# Editing a nanobody against SecB

The target is the protein-export chaperone SecB from Ferrovibrio.

Target sequence: MTDTANPPPGFNPENAPRFGLNAQYTKDLSFEHPMAPRTFGMNAAPQISVNVGTQAERVNDTMFEVTLRILCEAKHGEETAFVVDLHYAGLFTIANIPPEHIEPLLLVEAPRLLFPFARRIVADATRDGGMPPLMLDPIDFLQQYQRSKQLEAEQKQNQNLA

Starting nanobody: QVQLQESGGGLVQAGGSLRLSCAASGSLSNVLQMTWYRQAPGKQREWVATMFPIGLAYYASSVEGRFTLSRDNAKNTVYLQMNSLKPEDTAVYYCNLPSVSGDYWGQGTQVTVSS

Predicted starting complex, target first:
């Protein structure tokens, strides 16, 4: 089977491809500290879980919004000490790029660019909440993307089983 | 700020090879793409090739299969390997970095291919 889909509007393979960041911004940031002030009396550090997701939405023919969501949850046992939930975004131009390459640019390159800024915001939010600043470890967005594509392929293979 | 400097141009016989370099001052970790353009005398500047950090490379149809992009992150340098050169490849080659506030350009390096 051959796919002969039309190129996106404005696609010209003889013109330079372009991938650029036009703006970046916080869409939403929340910090909750339900154990305060008891957190300051605890002898042990809380357990931290970090969940990072990336979503892309088309805005127009040449622009996409990429949102990096970072959810950090700190717990002592079953009790929530504090939570940070950040939605950090960038507005990106995509022009003259083959359709099959747009997704990796938006889900690997875009979040890679946004992450250092989001990391600082999370650190600042936890510091302002009276806690040691939470410094997120680096994330390999390429590995995350490759993993998601592998799981998608395995799911399609399992659906073909009788 | 980013400054770009091309090197590696010169005179070569048709069928020969050259390797152009584009050295960037500043951090390449913030660079989304690097692009080569060329301009022959009396002609408009034309796109040659583009490389993204993810390893995707794109080439104009006139050079595809003959030119190859590569990157050395340790030296903050992008290379354009030009093989099977033709007299039609004669031009000043420019390195370009797109930016929201305006593109950065190098000064160019002359490539002359004799028949």
């Amino acid at each position: 089977m051959t796919d002969t889909a039309n190129p996106p509007p404005g696609f010209n393979p003889e013109n330079a491809p372009r991938f650029g960041l036009n703006a970046q911004y916080t869409k939403d940031l929340s910090f909750e500290h339900p154990m305060a002030p008891r957190t300051f009396g605890m002898n042990a550090a809380p357990q931290i879980s970090v969940n990072v997701g990336t979503q892309a939405e088309r805005v127009n023919d040449t622009m996409f919004e990429v949102t990096l969501r970072i959810l950090c949850e700190a717990k002592h046992g079953e009790e929530t000490a504090f939570v940070v939930d950040l939605h950090y975004a960038g507005l990106f131009t995509i022009a003259n790029i083959p359709p099959e390459h747009i997704e990796p640019l938006l889900l690997v390159e875009a979040p890679r660019l946004l992450f250092p800024f989001a990391r600082r915001i999370v650190a600042d939010a936890t510091r302002d909440g009276g806690m040691p600043p939470l410094m997120l470890d680096p994330i390999d967005f390429l590995q995350q993307y490759q993993r998601s594509k592998q799981l998608e392929a395995e799911q399609k293979q399992n659906q073909n089983l009788a | 700020q980013v400054q770009l400097q091309e090197s590696g141009g010169g005179l070569v016989q048709a069928g020969g090879s050259l390797r152009l370099s584009c050295a960037a001052s500043g951090s390449l970790s913030n660079v989304l793409q690097m692009t080569w353009y060329r301009q022959a005398p009396g002609k408009q500047r034309e796109w040659v090739a583009t490389m993204f950090p993810i390893g995707l490379a794109y080439y104009a149809s006139s050079v595809e299969g003959r030119f190859t992009l590569s990157r050395d992150n340790a030296k903050n340098t992008v290379y354009l390997q030009m093989n099977s050169l033709k007299p039609e490849d004669t031009a000043v080659y420019y390195c370009n970095l797109p930016s929201v506030s305006g593109d950065y350009w190098g000064q160019g390096t002359q490539v002359t291919v004799s028949s």

All structures and binding effects described here are predicted by computation, and none has been measured.

## The CDRs and the segment around target Phe19

Step 1 introduces T50V+P98Y (numbering is sequential along each chain), and the predicted effect is positive. In CDR2, Val50 rests on target Pro17, as threonine did. In CDR3, proline lay against target Arg18, whereas Tyr98 reaches Gly20 and hydrogen-bonds to the Leu21 backbone. That added reach may help, but the pose also shifts, and neither edit can be credited alone. Both enter the parent sequence, the best design so far.

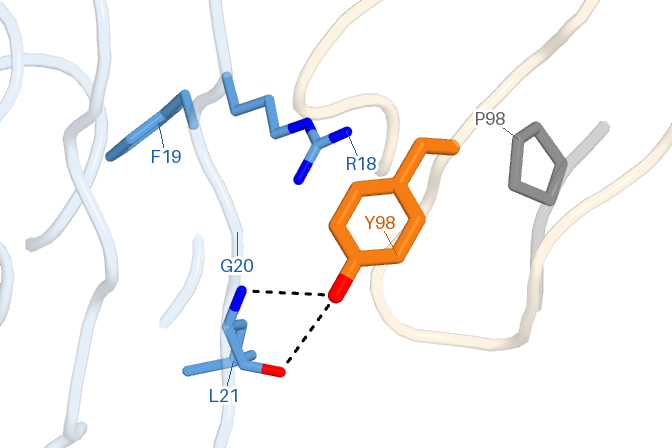
P98Y beside target Arg18, Phe19, Gly20 and Leu21, with the old side chain gray, the new one orange and target residues blue. Each close-up shows one of several predicted models, with close polar atoms joined by dashes; the text counts only contacts that most of the models share.

Step 2, N30D+F52L, ranks far higher. CDR1 position 30 only grazes target Leu113 before and after. In CDR2, Leu52 keeps phenylalanine's contacts with target Phe19 and Ile97 but loses Pro17. The pose shifts, bringing binder Pro53 onto target Phe19 and binder Tyr58 against target His101. A smaller side chain may let the loop settle closer, though the edits are not tested separately. Both are kept.

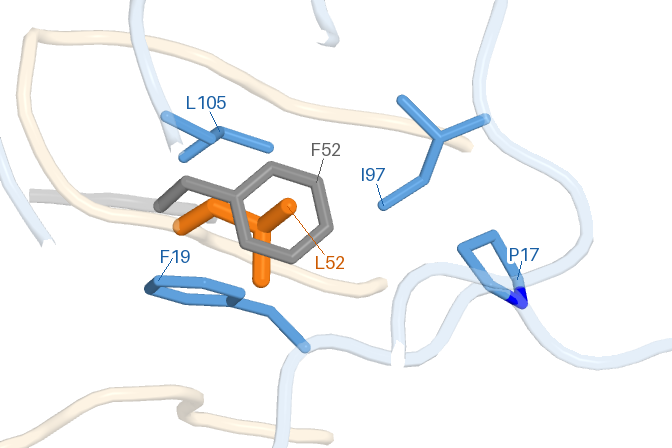
F52L with target Pro17, Phe19, Ile97 and Leu105.

With D103E in step 3, the predicted effect is neutral. Neither acid makes a lasting target contact from this CDR3 position, so the extra length seems to have nothing to engage. Asp103 stays.

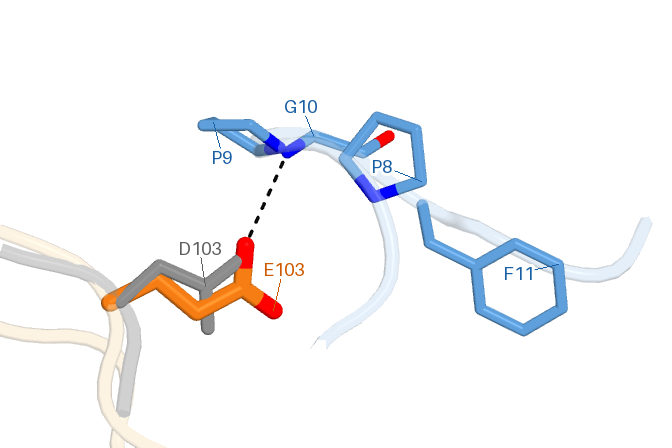
D103E with target Pro8, Pro9, Gly10 and Phe11.

## CDR2 and the helical surface

Step 4 tries L56F, which ranks about level with the parent sequence. Binder Leu56 lies against target His101 and Leu105, and the ring keeps both while adding Pro104. Either hydrophobic side chain appears to cover this patch adequately, and leucine remains.

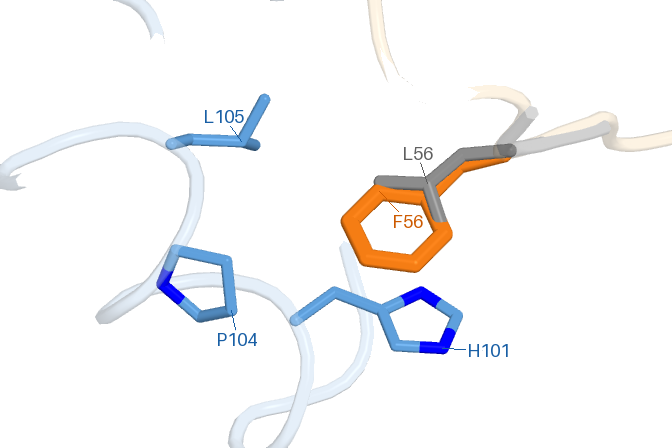
L56F with target His101, Pro104 and Leu105.

The edit in step 5 is I54L, and its predicted effect is positive. Binder Ile54 touched only target Pro104, while Leu54, in a shifted pose, also meets Leu105 and Val108. Leucine is the same size but branches farther from the backbone, which probably suits the shape of this nonpolar surface. The edit is carried forward.

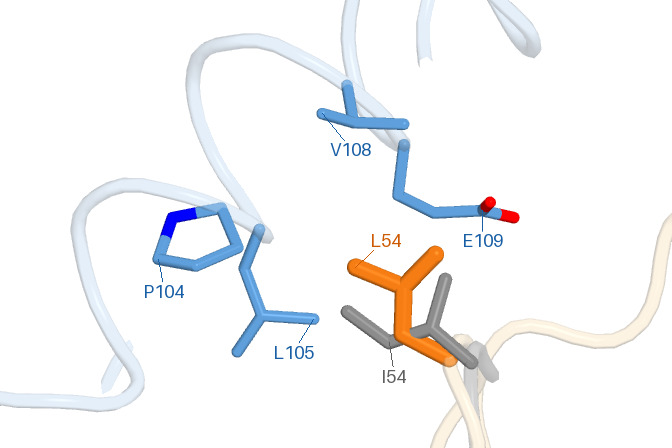
I54L with target Pro104, Leu105, Val108 and Glu109.

Step 6 combines L54W+L56F and ranks lower. Binder Trp54 keeps target Pro104 and Val108, but loses Leu105 and extends to Leu142 and Tyr145. Binder Phe56 again adds target Pro104. Since L56F alone was neutral on the previous parent sequence, the bulky tryptophan is the likelier cause. Neither edit is kept.

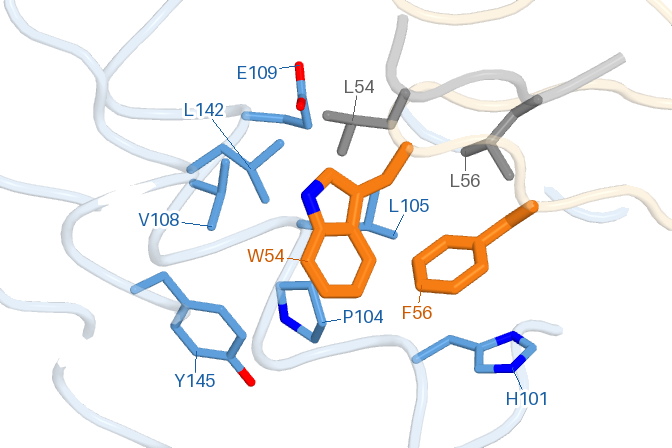
L54W+L56F with target His101, Pro104, Leu105, Val108, Leu142 and Tyr145.

## CDR1 and CDR2 across the strands and helices

For L32Q+V50T, in step 7, the predicted effect is strongly negative. In CDR1, Leu32 nestles among target Phe19, Gly20, Leu21, Phe92 and Leu113, and glutamine retains only Leu113. Binder Thr50 still touches target Pro17, as valine did. Elsewhere, the backbone hydrogen bond from binder Ser29 to target Arg112 disappears. A polar amide in a hydrophobic cluster is the more plausible problem, although the reversion at 50 may contribute. The pair is dropped.

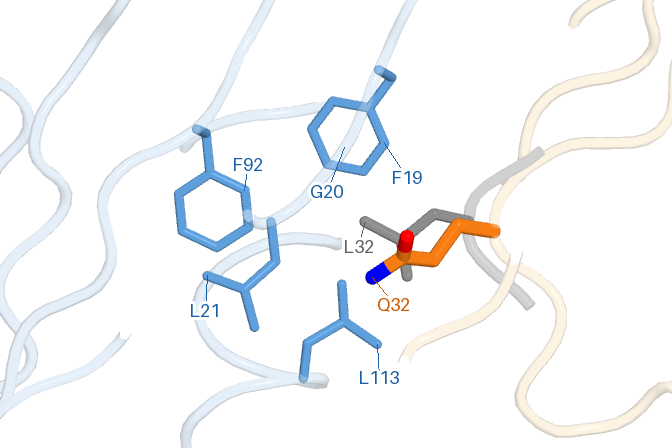
L32Q with target Phe19, Gly20, Leu21, Phe92 and Leu113.

Step 8, L32P+L56K, ranks far below the parent sequence. Binder Pro32 has no stable contact with the cluster that leucine filled, and binder Lys56 loses target Leu105 and only brushes His101. The pose moves, and binder Ser29 again loses its bond. Proline is short and restricts the backbone, while lysine brings charge to a largely nonpolar patch, so both could be costly. Both leucines stay.

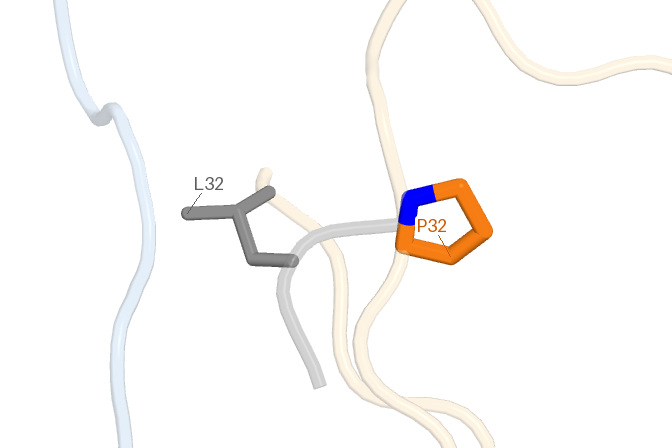
L32P, with the old binder laid onto the new pose and no target residue close enough to draw.

In step 9, S29R+Y58I has a large negative predicted effect. Binder position 29 still bonds to target Arg112 through its backbone, though it now places a positive charge near that arginine. In CDR2, Tyr58 lay on target Pro17, Pro98 and His101, and hydrogen-bonded to the histidine. Isoleucine keeps the prolines and adds Ile97 but loses His101 entirely. Either charge repulsion or the missing bond could be responsible, and the edits are discarded.

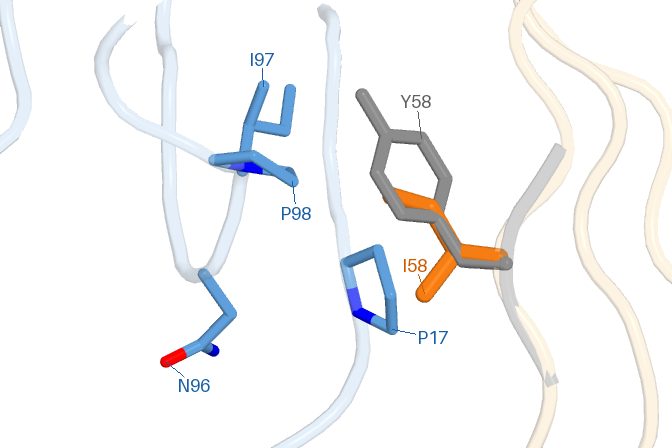
Y58I with target Pro17, Asn96, Ile97 and Pro98, the old binder laid onto the new pose.

P53Y+Y58W, step 10, ranks much lower. Binder Pro53 touched target Phe19 and Glu109, and tyrosine trades Phe19 for Arg112. Binder Trp58 preserves tyrosine's packing and adds target Ile97, but makes no hydrogen bond to His101. The pose shifts, with binder Leu52 leaving target Ile97 and binder Leu54 leaving Pro104. Two enlarged side chains may be more than CDR2 can accommodate here, and neither is adopted.

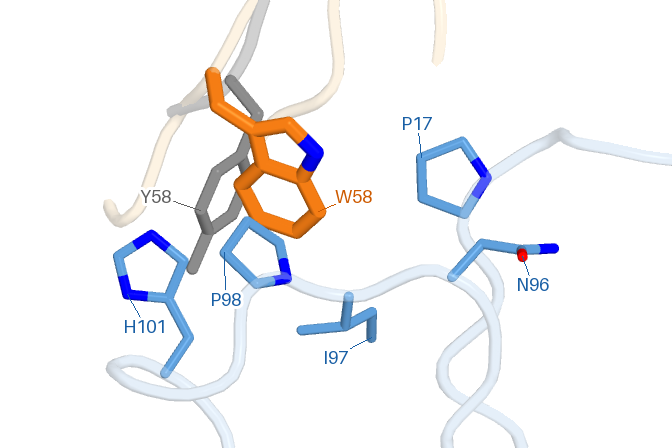
Y58W with target Pro17, Asn96, Ile97, Pro98 and His101, the old binder laid onto the new pose.

Step 11 tests L56K alone, and the predicted effect is negative. Binder Lys56 keeps target His101 but loses Leu105, as does neighboring Leu54 when the pose shifts. Because phenylalanine was tolerated, position 56 seems to need hydrophobic character, so Leu56 stays. The drop is smaller than in step 8, suggesting that L32P carried its own cost.

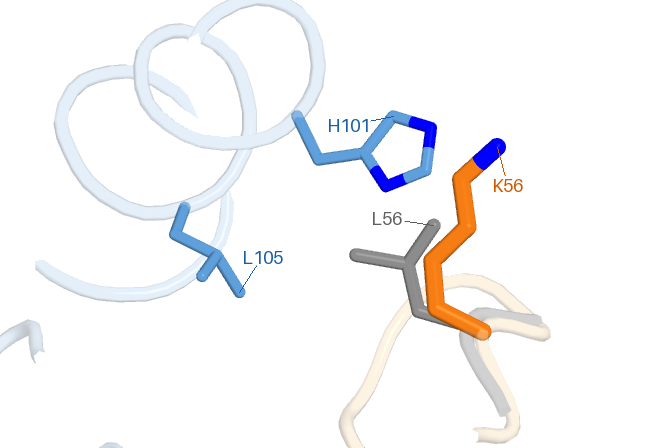
L56K with target His101 and Leu105.

## The CDRs around target Pro17 and Arg18

Step 12 makes Y58R+Y98L, which ranks lower. Binder Arg58 holds target Pro17 and Pro98 but exchanges the His101 hydrogen bond for one to the Asn96 backbone. Binder Leu98 loses tyrosine's bond to target Leu21 and only skims Arg18, Phe19 and Gly20. Binder Leu54 and Leu56 also come off target Leu105. The new bond apparently cannot offset these losses, and the parent sequence is unchanged.

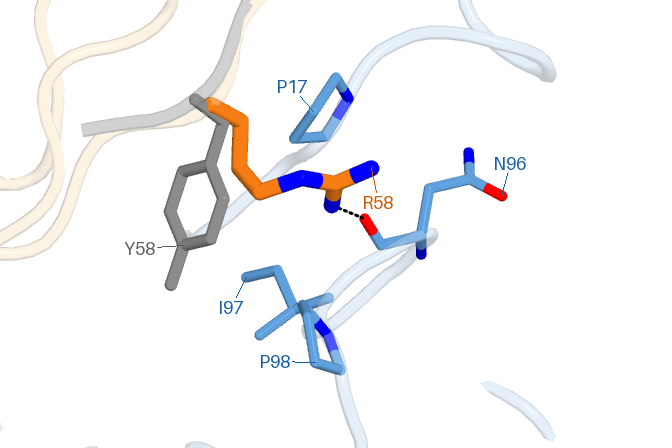
Y58R with target Pro17, Asn96, Ile97 and Pro98, the old binder laid onto the new pose.

The predicted effect of Y98E, in step 13, is neutral. Binder Glu98 gives up tyrosine's packing and its bond to target Leu21, but forms a salt bridge with Arg18. In the shifted pose, framework Trp47 also gains a hydrogen bond to the backbone of target Glu14. The gains and losses seem to balance, and Tyr98 is retained.

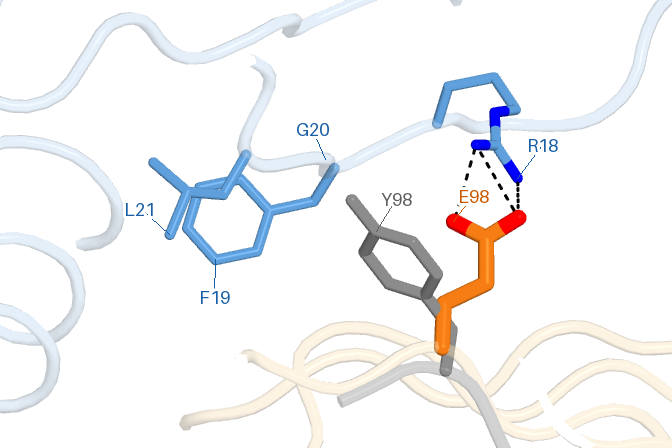
Y98E with target Arg18, Phe19, Gly20 and Leu21.

Step 14, P53A+Y58P, ranks below the parent sequence. Binder Ala53 keeps target Glu109 but loses Phe19, and binder Pro58 holds only Pro17, giving up Pro98 and His101. Binder Leu54 and Leu56 lose target Leu105. New contacts near the target's N-terminus apparently do not make up for the thinner CDR2 packing, and the pair is set aside.

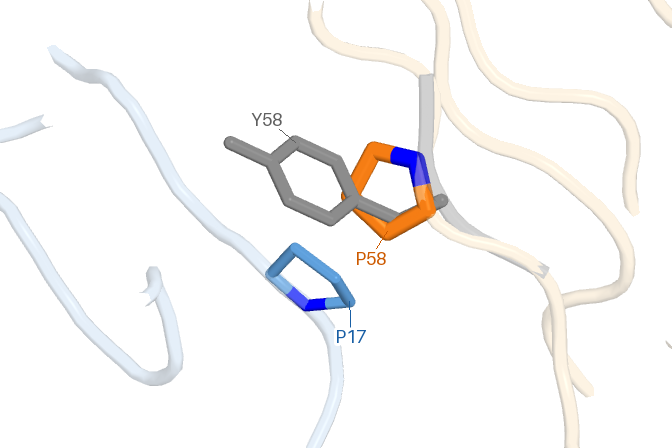
Y58P with target Pro17, the old binder laid onto the new pose.

Step 15 brings Q33F+Y98Q, with a strongly negative predicted effect. In CDR1, Gln33 hydrogen-bonded to the backbone of target Pro17 and Phe19, which a phenylalanine side chain cannot do, and Tyr98 is replaced along with it. The variant has no reliable modelled pose, so its contacts cannot explain the result. Position 98 tolerated glutamate, which points tentatively to Q33F. Neither edit is kept.

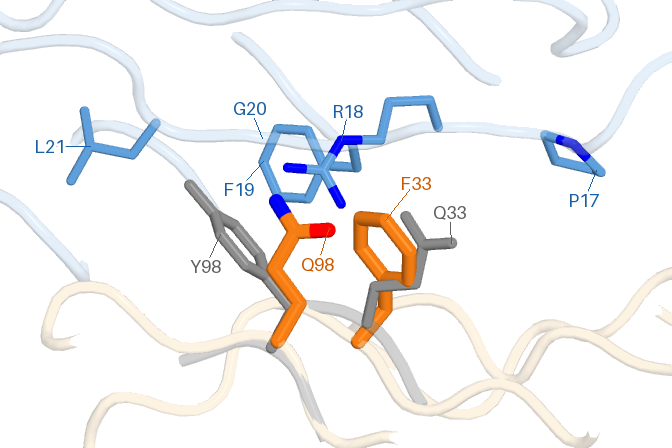
Q33F+Y98Q with target Pro17, Arg18, Phe19, Gly20 and Leu21, the variant laid onto the earlier design's pose.

## What SecB wants from a binder

The best design is the one from step 5, carrying N30D+T50V+F52L+I54L+P98Y. It ranks far higher than the start, and its interface is predicted with confidence.

Final nanobody: QVQLQESGGGLVQAGGSLRLSCAASGSLSDVLQMTWYRQAPGKQREWVAVMLPLGLAYYASSVEGRFTLSRDNAKNTVYLQMNSLKPEDTAVYYCNLYSVSGDYWGQGTQVTVSS

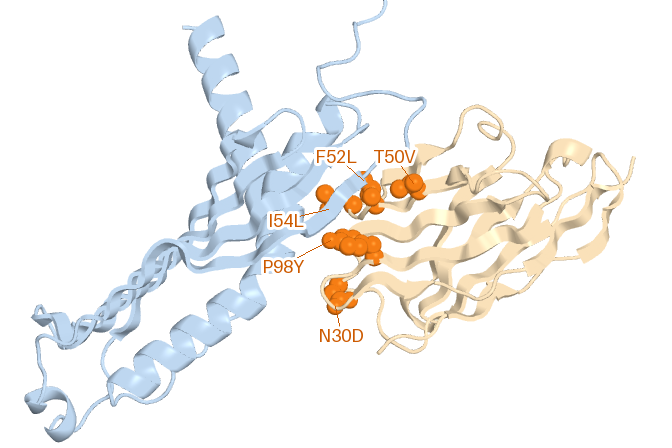
The final complex, with the target pale blue, the binder pale orange and side chains that differ from the start as orange spheres.

The predictions favor hydrophobic side chains of moderate size at the core. Binder Leu32 fills the cluster around target Phe19, Phe92 and Leu113, while binder Leu52 and Pro53 also meet Phe19. On the target's helix around Leu105, leucine is preferred at binder position 54, and leucine or phenylalanine serves at 56.

They also favor keeping specific polar partners: binder Gln33 for the target backbone at Pro17 and Phe19, and binder Tyr58 for target His101. Every variant replacing either ranks lower, though always alongside a second edit. Binder position 98 accepts tyrosine, which bonds to the backbone of target Leu21, or glutamate, which pairs with target Arg18.

The predictions argue against lysine at binder position 56 and, less directly, against glutamine or proline at 32 and bulky rings at 53 or 54. On this surface, a matching shape appears to matter more than a longer reach.